Antibody substitutions against an HTH MerR-type domain protein

The target, an HTH MerR-type domain-containing protein from Actinomycetota: MSQQPNSEHYRMAVYVISVAAELSGMHPQTLRNYERVGLLRPARTQGGSRRYSEADIALLHRIAQLVESGMNLEGIRHVLTLETEVGQLRSEVQALREHLAQQRASRGELVPTRQVLSVFTRRSGFFGEQ

The starting antibody Fv, heavy and light chains: VH: QVQLQESGPGLVKPSETLSLTCTVSGFSISDYSVHWVRQAPGKGLEWLGVILPEGVILYNTPFTSRLTISVDTSKNQFSLKLSSVTAADTAVYYCARSKYIPFDHWGQGTLVTVSS VL: EIVLTQSPDFQSVTPKEKVTITCRASQSYYINLHWYQQKPDQSPKLLIKHNSQLVSGIPSRFSGSGSGTDFTLTINSLEAEDAATYYCQQNYASRRTFGQGTKLEIK

In silico complex, binder last:
């Protein structure tokens, strides 16, 4: 009986390094190098063997694109972090817009979408923003 | 020097199982992946599945219930079985290899017709 | 999941013209795209790998470009032997899919 695909299968670490190398189009040593410098953290078995998920392979494709654009590894790390934050913020904006649209449908009025300032301020950690 | 060649029956009856073999030479079967791709007459290419290094098999989603891919390393052969065939499965079937690059070598293809 | 849509489906072309074929992906997640040429009654032949890398032995009149969801194959000065059907193909995670094809014929 086959199991339905879901986000858990996408993140299940099932592939050995040779398979991940083939699926990503990279030499296995490149995958090890990316792990060593902290760009990729594959799961490990009890015996210490690496296992890669579909999500890991997608990340490897992204890293390769950034390397090809001339970005050094530290820059790549910052871009990947920012992309994660942007994804989270976009999901929050989408959910809020749907909530406001449902409020408008319930009350028959136009609800301004720009009144949710708290979404934009929660990330600041810079004191004194000079 | 790299060769892949498909073989099997050219005619299969509806509801039966289509069986094909891809015989390879000129490369180490343990170092490369072998894919199956088909093309219905006058139509485009359709990826069916792959056998990867270490024997890992992946299928294109529509075929997961009907398709079986396997390898016999002692004969340098890759096999495809597609069960419960219909006229929609009439196609030229190709095997193709890959390693870190997309399909760089293809077989000549074999036509399989599903007809009652 | 990921659908590749090529444009045009068919084009009648004159030798020495510049020909542009597009491939659009249904999702913007980092797609690794490849191009194949298939002449009548022949197996596909790899032309361009990884969006823009010309395969060894392929004439330099072929080039690939694009990123994100929009990719282009260009034939800079068409020759009669280039009459064929062209397919884009994506590698994303474990998935492999082809575009529907673009047929070029010589007038």

The site includes target helix residues around Glu22, the flanking loops at Tyr15 and Gly25 to His27, and a helical stretch from Glu54 to Glu68. Antibody residues are always marked heavy or light, and all others belong to the target. Numbering is sequential along each chain. All structures and binding effects here are computed, and none is measured. Each variant is made from, and compared with, the best design so far, called the baseline.

1. Is heavy p.Leu52Phe worth synthesizing for tighter binding? This CDR-H2 leucine rests against Val19, Glu22 and Leu23. Result: Probably not; predicted binding is about the same, and the baseline stays. Phenylalanine covers the same residues while contacts elsewhere drop away, including the hydrogen bond from heavy Ser98 to Glu22. The extra bulk seems to offer no net gain.

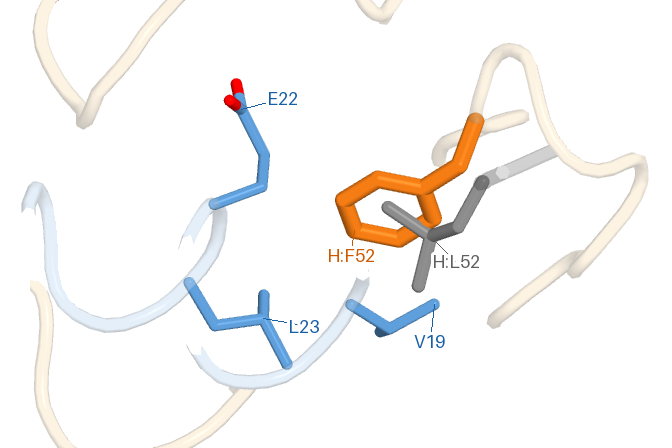
Heavy p.Leu52Phe, with the old side chain gray, the new one orange, and target Val19, Glu22 and Leu23 blue. Dashes in these pictures mark polar contacts in a single prediction; the text follows the consensus of the predictions, so the two can differ.

2. Is light p.Ala93His an upgrade or a downgrade? This CDR-L3 alanine grazes Leu23, Glu54, Ile57 and His61. Result: A predicted downgrade, so it is set aside. No reliable bound arrangement emerges. The imidazole ring may be too large or too polar for the space beside the helix.

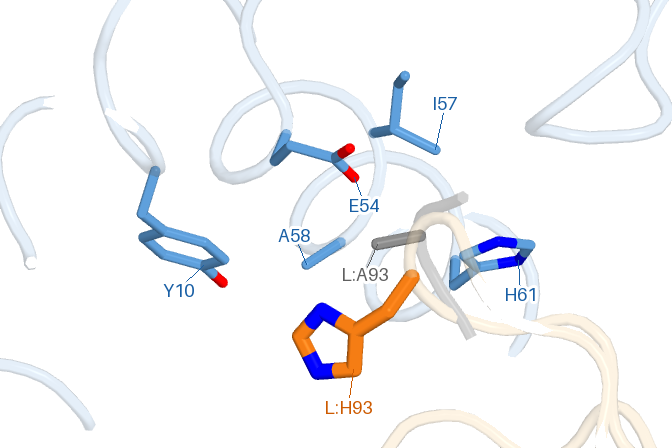
Light p.Ala93His with target Glu54, Ile57, Ala58 and His61.

3. Does light p.Gln53Ser improve binding, or is it a liability? This CDR-L2 glutamine has no lasting contact with the target. Result: Neither; it is modelled as roughly neutral and is not kept. Serine makes no consistent contact either, which probably explains the tolerance, although light Tyr30 loses its packing against Gln65.

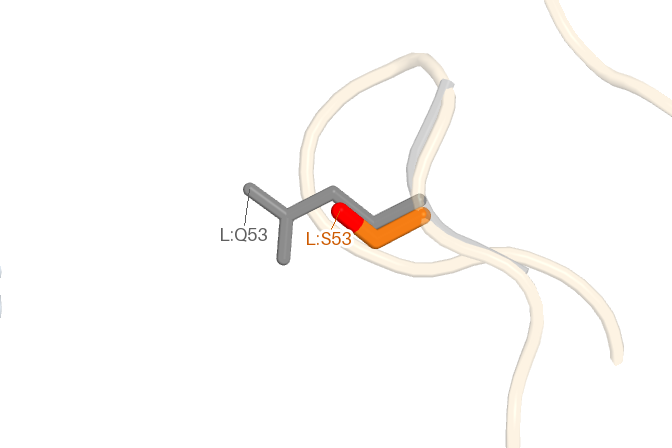
Light p.Gln53Ser, with no target residue near enough to draw.

4. Is light p.Asn32Ile worth making for tighter binding? This CDR-L1 asparagine only brushes His61. Result: Yes, likely; predicted binding is far better, and this becomes the baseline. Isoleucine packs against His61, suggesting that a nonpolar surface suits that ring better than an amide does. Hydrogen bonds form from the light Ile31 backbone to Gln65 and from light Ser52 to Glu68. Light Ala93 settles against Glu54, while light Tyr30 comes off Gln65.

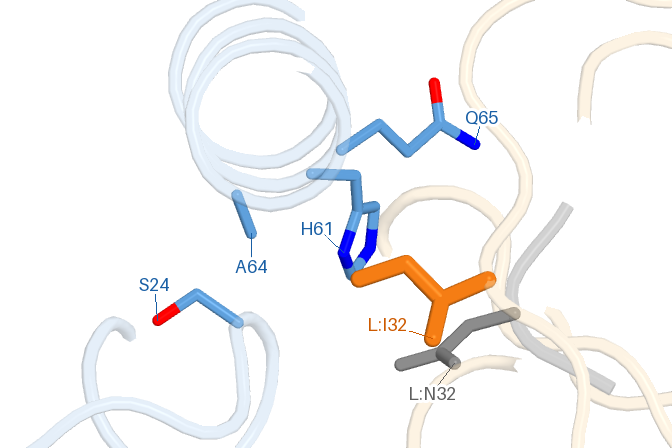
Light p.Asn32Ile with target Ser24, His61, Ala64 and Gln65.

5. Is light p.Tyr29His with light p.Ser94Asn an upgrade or a downgrade? The CDR-L1 tyrosine has no stable target contact, while the CDR-L3 serine hydrogen-bonds to Glu54 through both backbone and side chain. Result: A large predicted downgrade; the baseline holds. The complex cannot be placed with confidence. Asparagine may disrupt the bonds to Glu54, but the two substitutions cannot be judged separately.

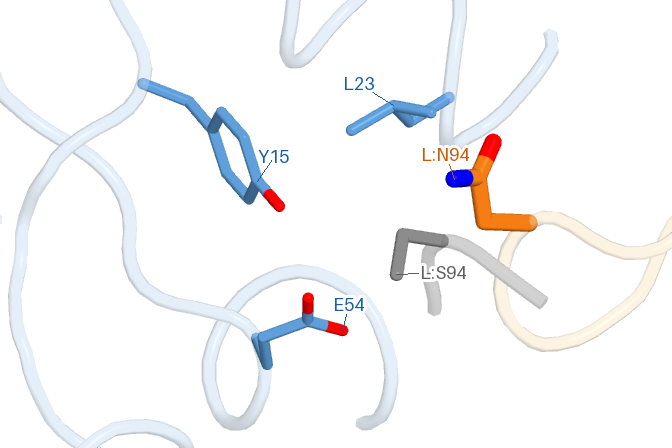
Light p.Ser94Asn with target Tyr15, Leu23 and Glu54.

6. Does heavy p.Ser33Lys improve binding, or is it a liability? This CDR-H1 serine sits against Glu22. Result: It is a severe predicted liability and is dropped. No dependable pose is found. Lysine could complement the glutamate's charge, but there is probably no room for so long a side chain.

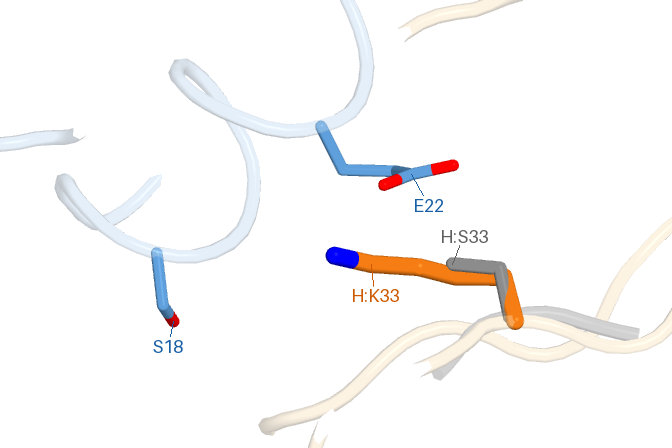
Heavy p.Ser33Lys with target Ser18 and Glu22.

7. Is heavy p.Ser33Leu with heavy p.Tyr100Asn worth synthesizing? The serine touches Glu22. The CDR-H3 tyrosine lies across Ala21, Glu22 and Gly25 to Pro28, with a backbone hydrogen bond to Glu22. Result: No; it is expected to bind far worse, and the baseline stays. Its placement is uncertain. Crowding by leucine, loss of the broad aromatic surface, or both could be responsible.

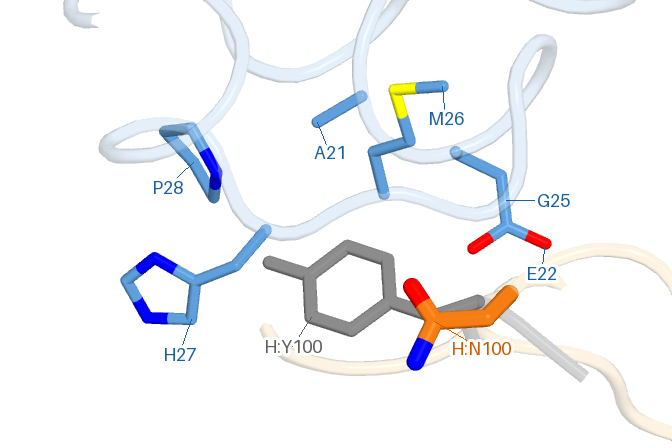
Heavy p.Tyr100Asn with target Ala21, Glu22 and Gly25 to Pro28.

8. Is heavy p.Glu54Val with light p.Tyr29His an upgrade or a downgrade? The CDR-H2 glutamate skims Val16 and Ser18, and the tyrosine has no regular target partner. Result: A computed downgrade, not carried forward. Neither new residue engages the target steadily. Heavy Leu52 loses Glu22, heavy Val56 loses Val19, and light Tyr30 loses a hydrogen bond to Glu83. Either substitution may act indirectly, by shifting its loop.

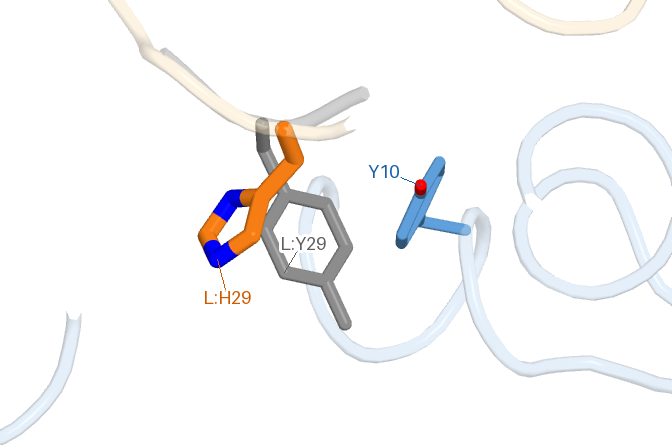
Light p.Tyr29His with target Tyr10.

9. Does heavy p.Tyr100Lys with light p.Arg95Met improve binding, or is it a liability? The tyrosine covers the patch from Ala21 to Pro28, and the CDR-L3 arginine just reaches Pro5. Result: It is a predicted liability, so the baseline stands. Lysine keeps the backbone bond to Glu22, touches Gly25 and bonds to the Met26 backbone, while methionine finds no steady partner. Heavy Glu54 gains packing, but heavy Ser33 and heavy Leu52 lose some. Reduced coverage without the ring is a plausible cause, though neither substitution is tested alone.

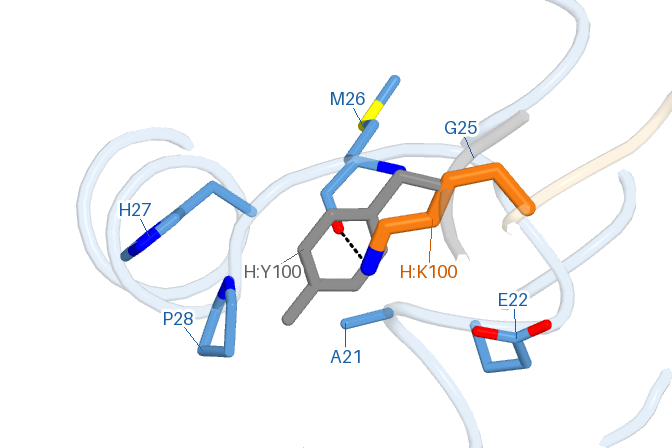
Heavy p.Tyr100Lys with target Ala21, Glu22 and Gly25 to Pro28.

10. Is light p.Ala93Val worth making for tighter binding? In the present baseline, this alanine packs against Glu54 and Ile57, and its backbone bonds to His61. Result: Yes, likely; modelled binding improves, making this the baseline. Valine keeps those contacts and adds Ala58. Light Tyr30 and light Tyr92 gain packing against His61, although heavy Pro53 and heavy Tyr100 give up some of theirs. A compact nonpolar side chain appears to fill a space that histidine does not suit.

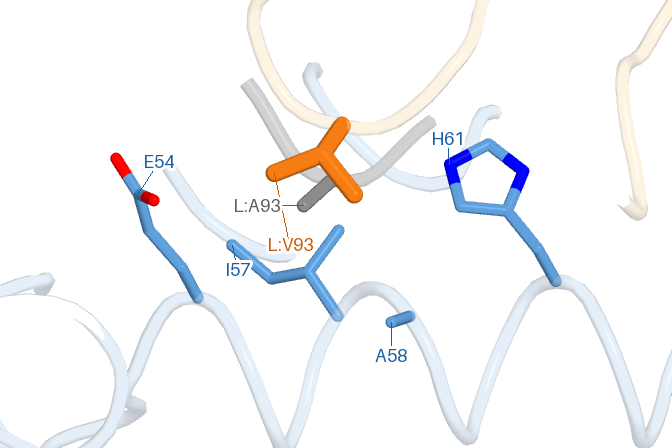
Light p.Ala93Val with target Glu54, Ile57, Ala58 and His61.

11. Is heavy p.Ile101Thr with light p.Asn91Ser an upgrade or a downgrade? The CDR-H3 isoleucine grazes Glu22, and the CDR-L3 asparagine grazes His61. Result: A predicted upgrade, and both enter the baseline. Threonine makes a backbone hydrogen bond to Glu22, while serine remains at the fringe of His61. Heavy Tyr100 regains Gly25, and the light Tyr30 backbone bonds to His61. Smaller side chains may let the loops settle closer, but the credit belongs to the pair.

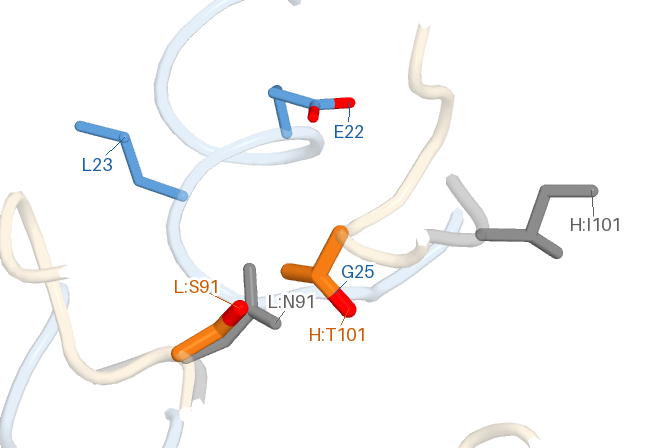
Heavy p.Ile101Thr and light p.Asn91Ser with target Glu22, Leu23 and Gly25.

12. Does heavy p.Leu58Tyr with light p.Tyr92Trp improve binding, or is it a liability? The CDR-H2 leucine brushes Tyr15 and Leu23, and the CDR-L3 tyrosine leans on His61. Result: It is modelled as a liability and is not kept. The new tyrosine hydrogen-bonds to Tyr15 and packs against Leu23, and tryptophan retains His61. However, heavy Thr101 loses its bond to Glu22. One or both larger rings may gain local contact at the expense of overall fit.

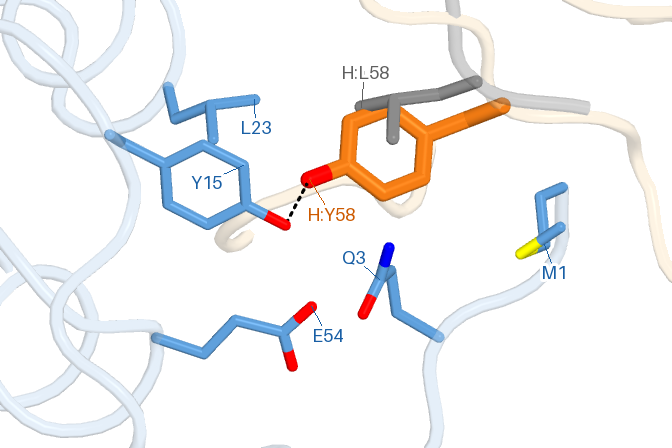
Heavy p.Leu58Tyr with target Gln3, Tyr15, Leu23 and Glu54.

13. Is heavy p.Ser33Gly worth synthesizing? The serine still rests against Glu22. Result: Probably not; predicted binding looks unchanged, and serine stays. Glycine scarcely reaches Glu22. Set beside the lysine variant, this suggests that small size matters more here than the hydroxyl.

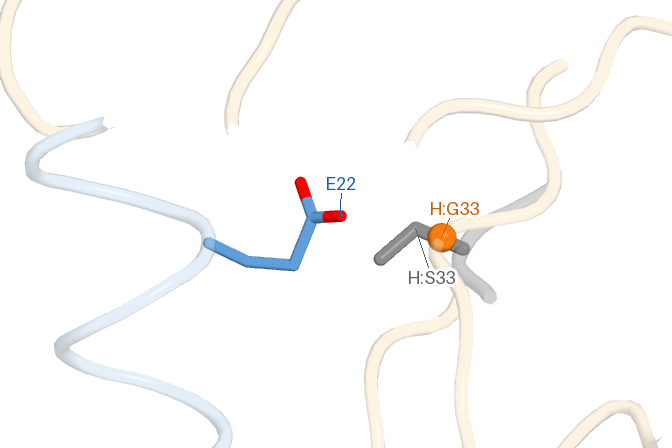
Heavy p.Ser33Gly with target Glu22.

14. Is light p.Tyr29Phe an upgrade or a downgrade? The tyrosine makes no persistent target contact. Result: A predicted downgrade, leaving the baseline in place. Phenylalanine makes none either. Light Tyr30 trades Arg62 for Ala64 and Glu68, and light Asn51 loses its hydrogen bond to Glu68. Direct contacts do not explain the result, though the hydroxyl may help position the loop.

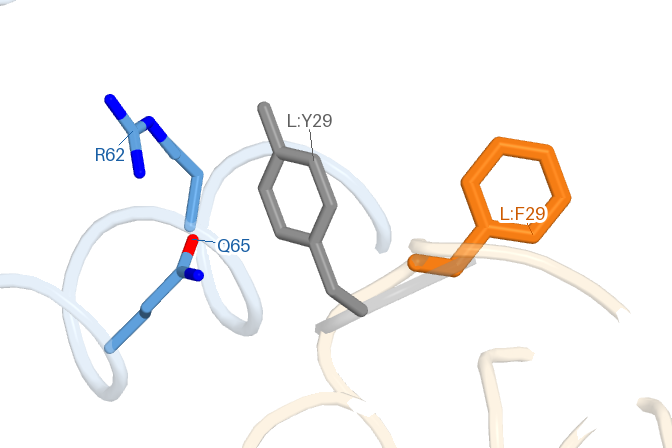
Light p.Tyr29Phe with target Arg62 and Gln65.

15. Does light p.Tyr29Ile with light p.Tyr30Gly improve binding, or is it a liability? Light Tyr29 lacks a steady target partner, whereas light Tyr30 packs against His61, Arg62 and Gln65 and bonds to His61 through its backbone. Result: It is a major predicted liability, and the baseline stays. No trustworthy bound structure emerges. Glycine removes a contacting ring and may loosen CDR-L1, but the isoleucine could also contribute.

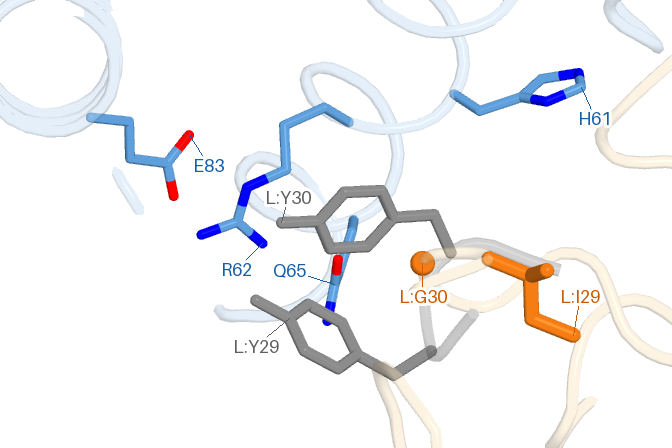
Light p.Tyr29Ile and light p.Tyr30Gly with target His61, Arg62, Gln65 and Glu83.

The best design overall carries light p.Asn32Ile, light p.Asn91Ser, light p.Ala93Val and heavy p.Ile101Thr. It is predicted to bind far better than the start, and its interface is modelled with confidence.

Its sequence: VH: QVQLQESGPGLVKPSETLSLTCTVSGFSISDYSVHWVRQAPGKGLEWLGVILPEGVILYNTPFTSRLTISVDTSKNQFSLKLSSVTAADTAVYYCARSKYTPFDHWGQGTLVTVSS VL: EIVLTQSPDFQSVTPKEKVTITCRASQSYYIILHWYQQKPDQSPKLLIKHNSQLVSGIPSRFSGSGSGTDFTLTINSLEAEDAATYYCQQSYVSRRTFGQGTKLEIK

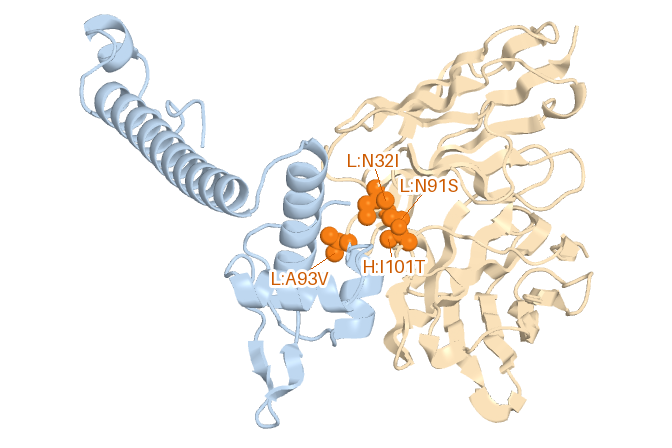
The final complex, with the target pale blue, the antibody pale orange, and side chains that differ from the start as orange spheres.

Along the target's His61 helix, the predictions favor branched nonpolar side chains: light Ile32 against His61, and light Val93 against Glu54, Ile57 and Ala58. Light Tyr30 and light Tyr92 add aromatic packing, and light Asn51 supplies a polar partner for Glu68.

Around Glu22, they favor a small residue at heavy position 33, a hydrogen bond from heavy Ser98, and backbone bonds from heavy Tyr100 and heavy Thr101. The threonine is supported only in combination with light Ser91. The ring of heavy Tyr100 covers Gly25 to Pro28, while nonpolar heavy Leu52 and heavy Val56 cover the patch around Val19.

The predictions disfavor lysine at heavy position 33, histidine at light position 93, and replacing light Tyr29, despite its lack of steady target contact. On the weaker evidence of paired substitutions, they also favor keeping heavy Tyr100, light Tyr30 and light Ser94, and not enlarging heavy Leu58 and light Tyr92 together.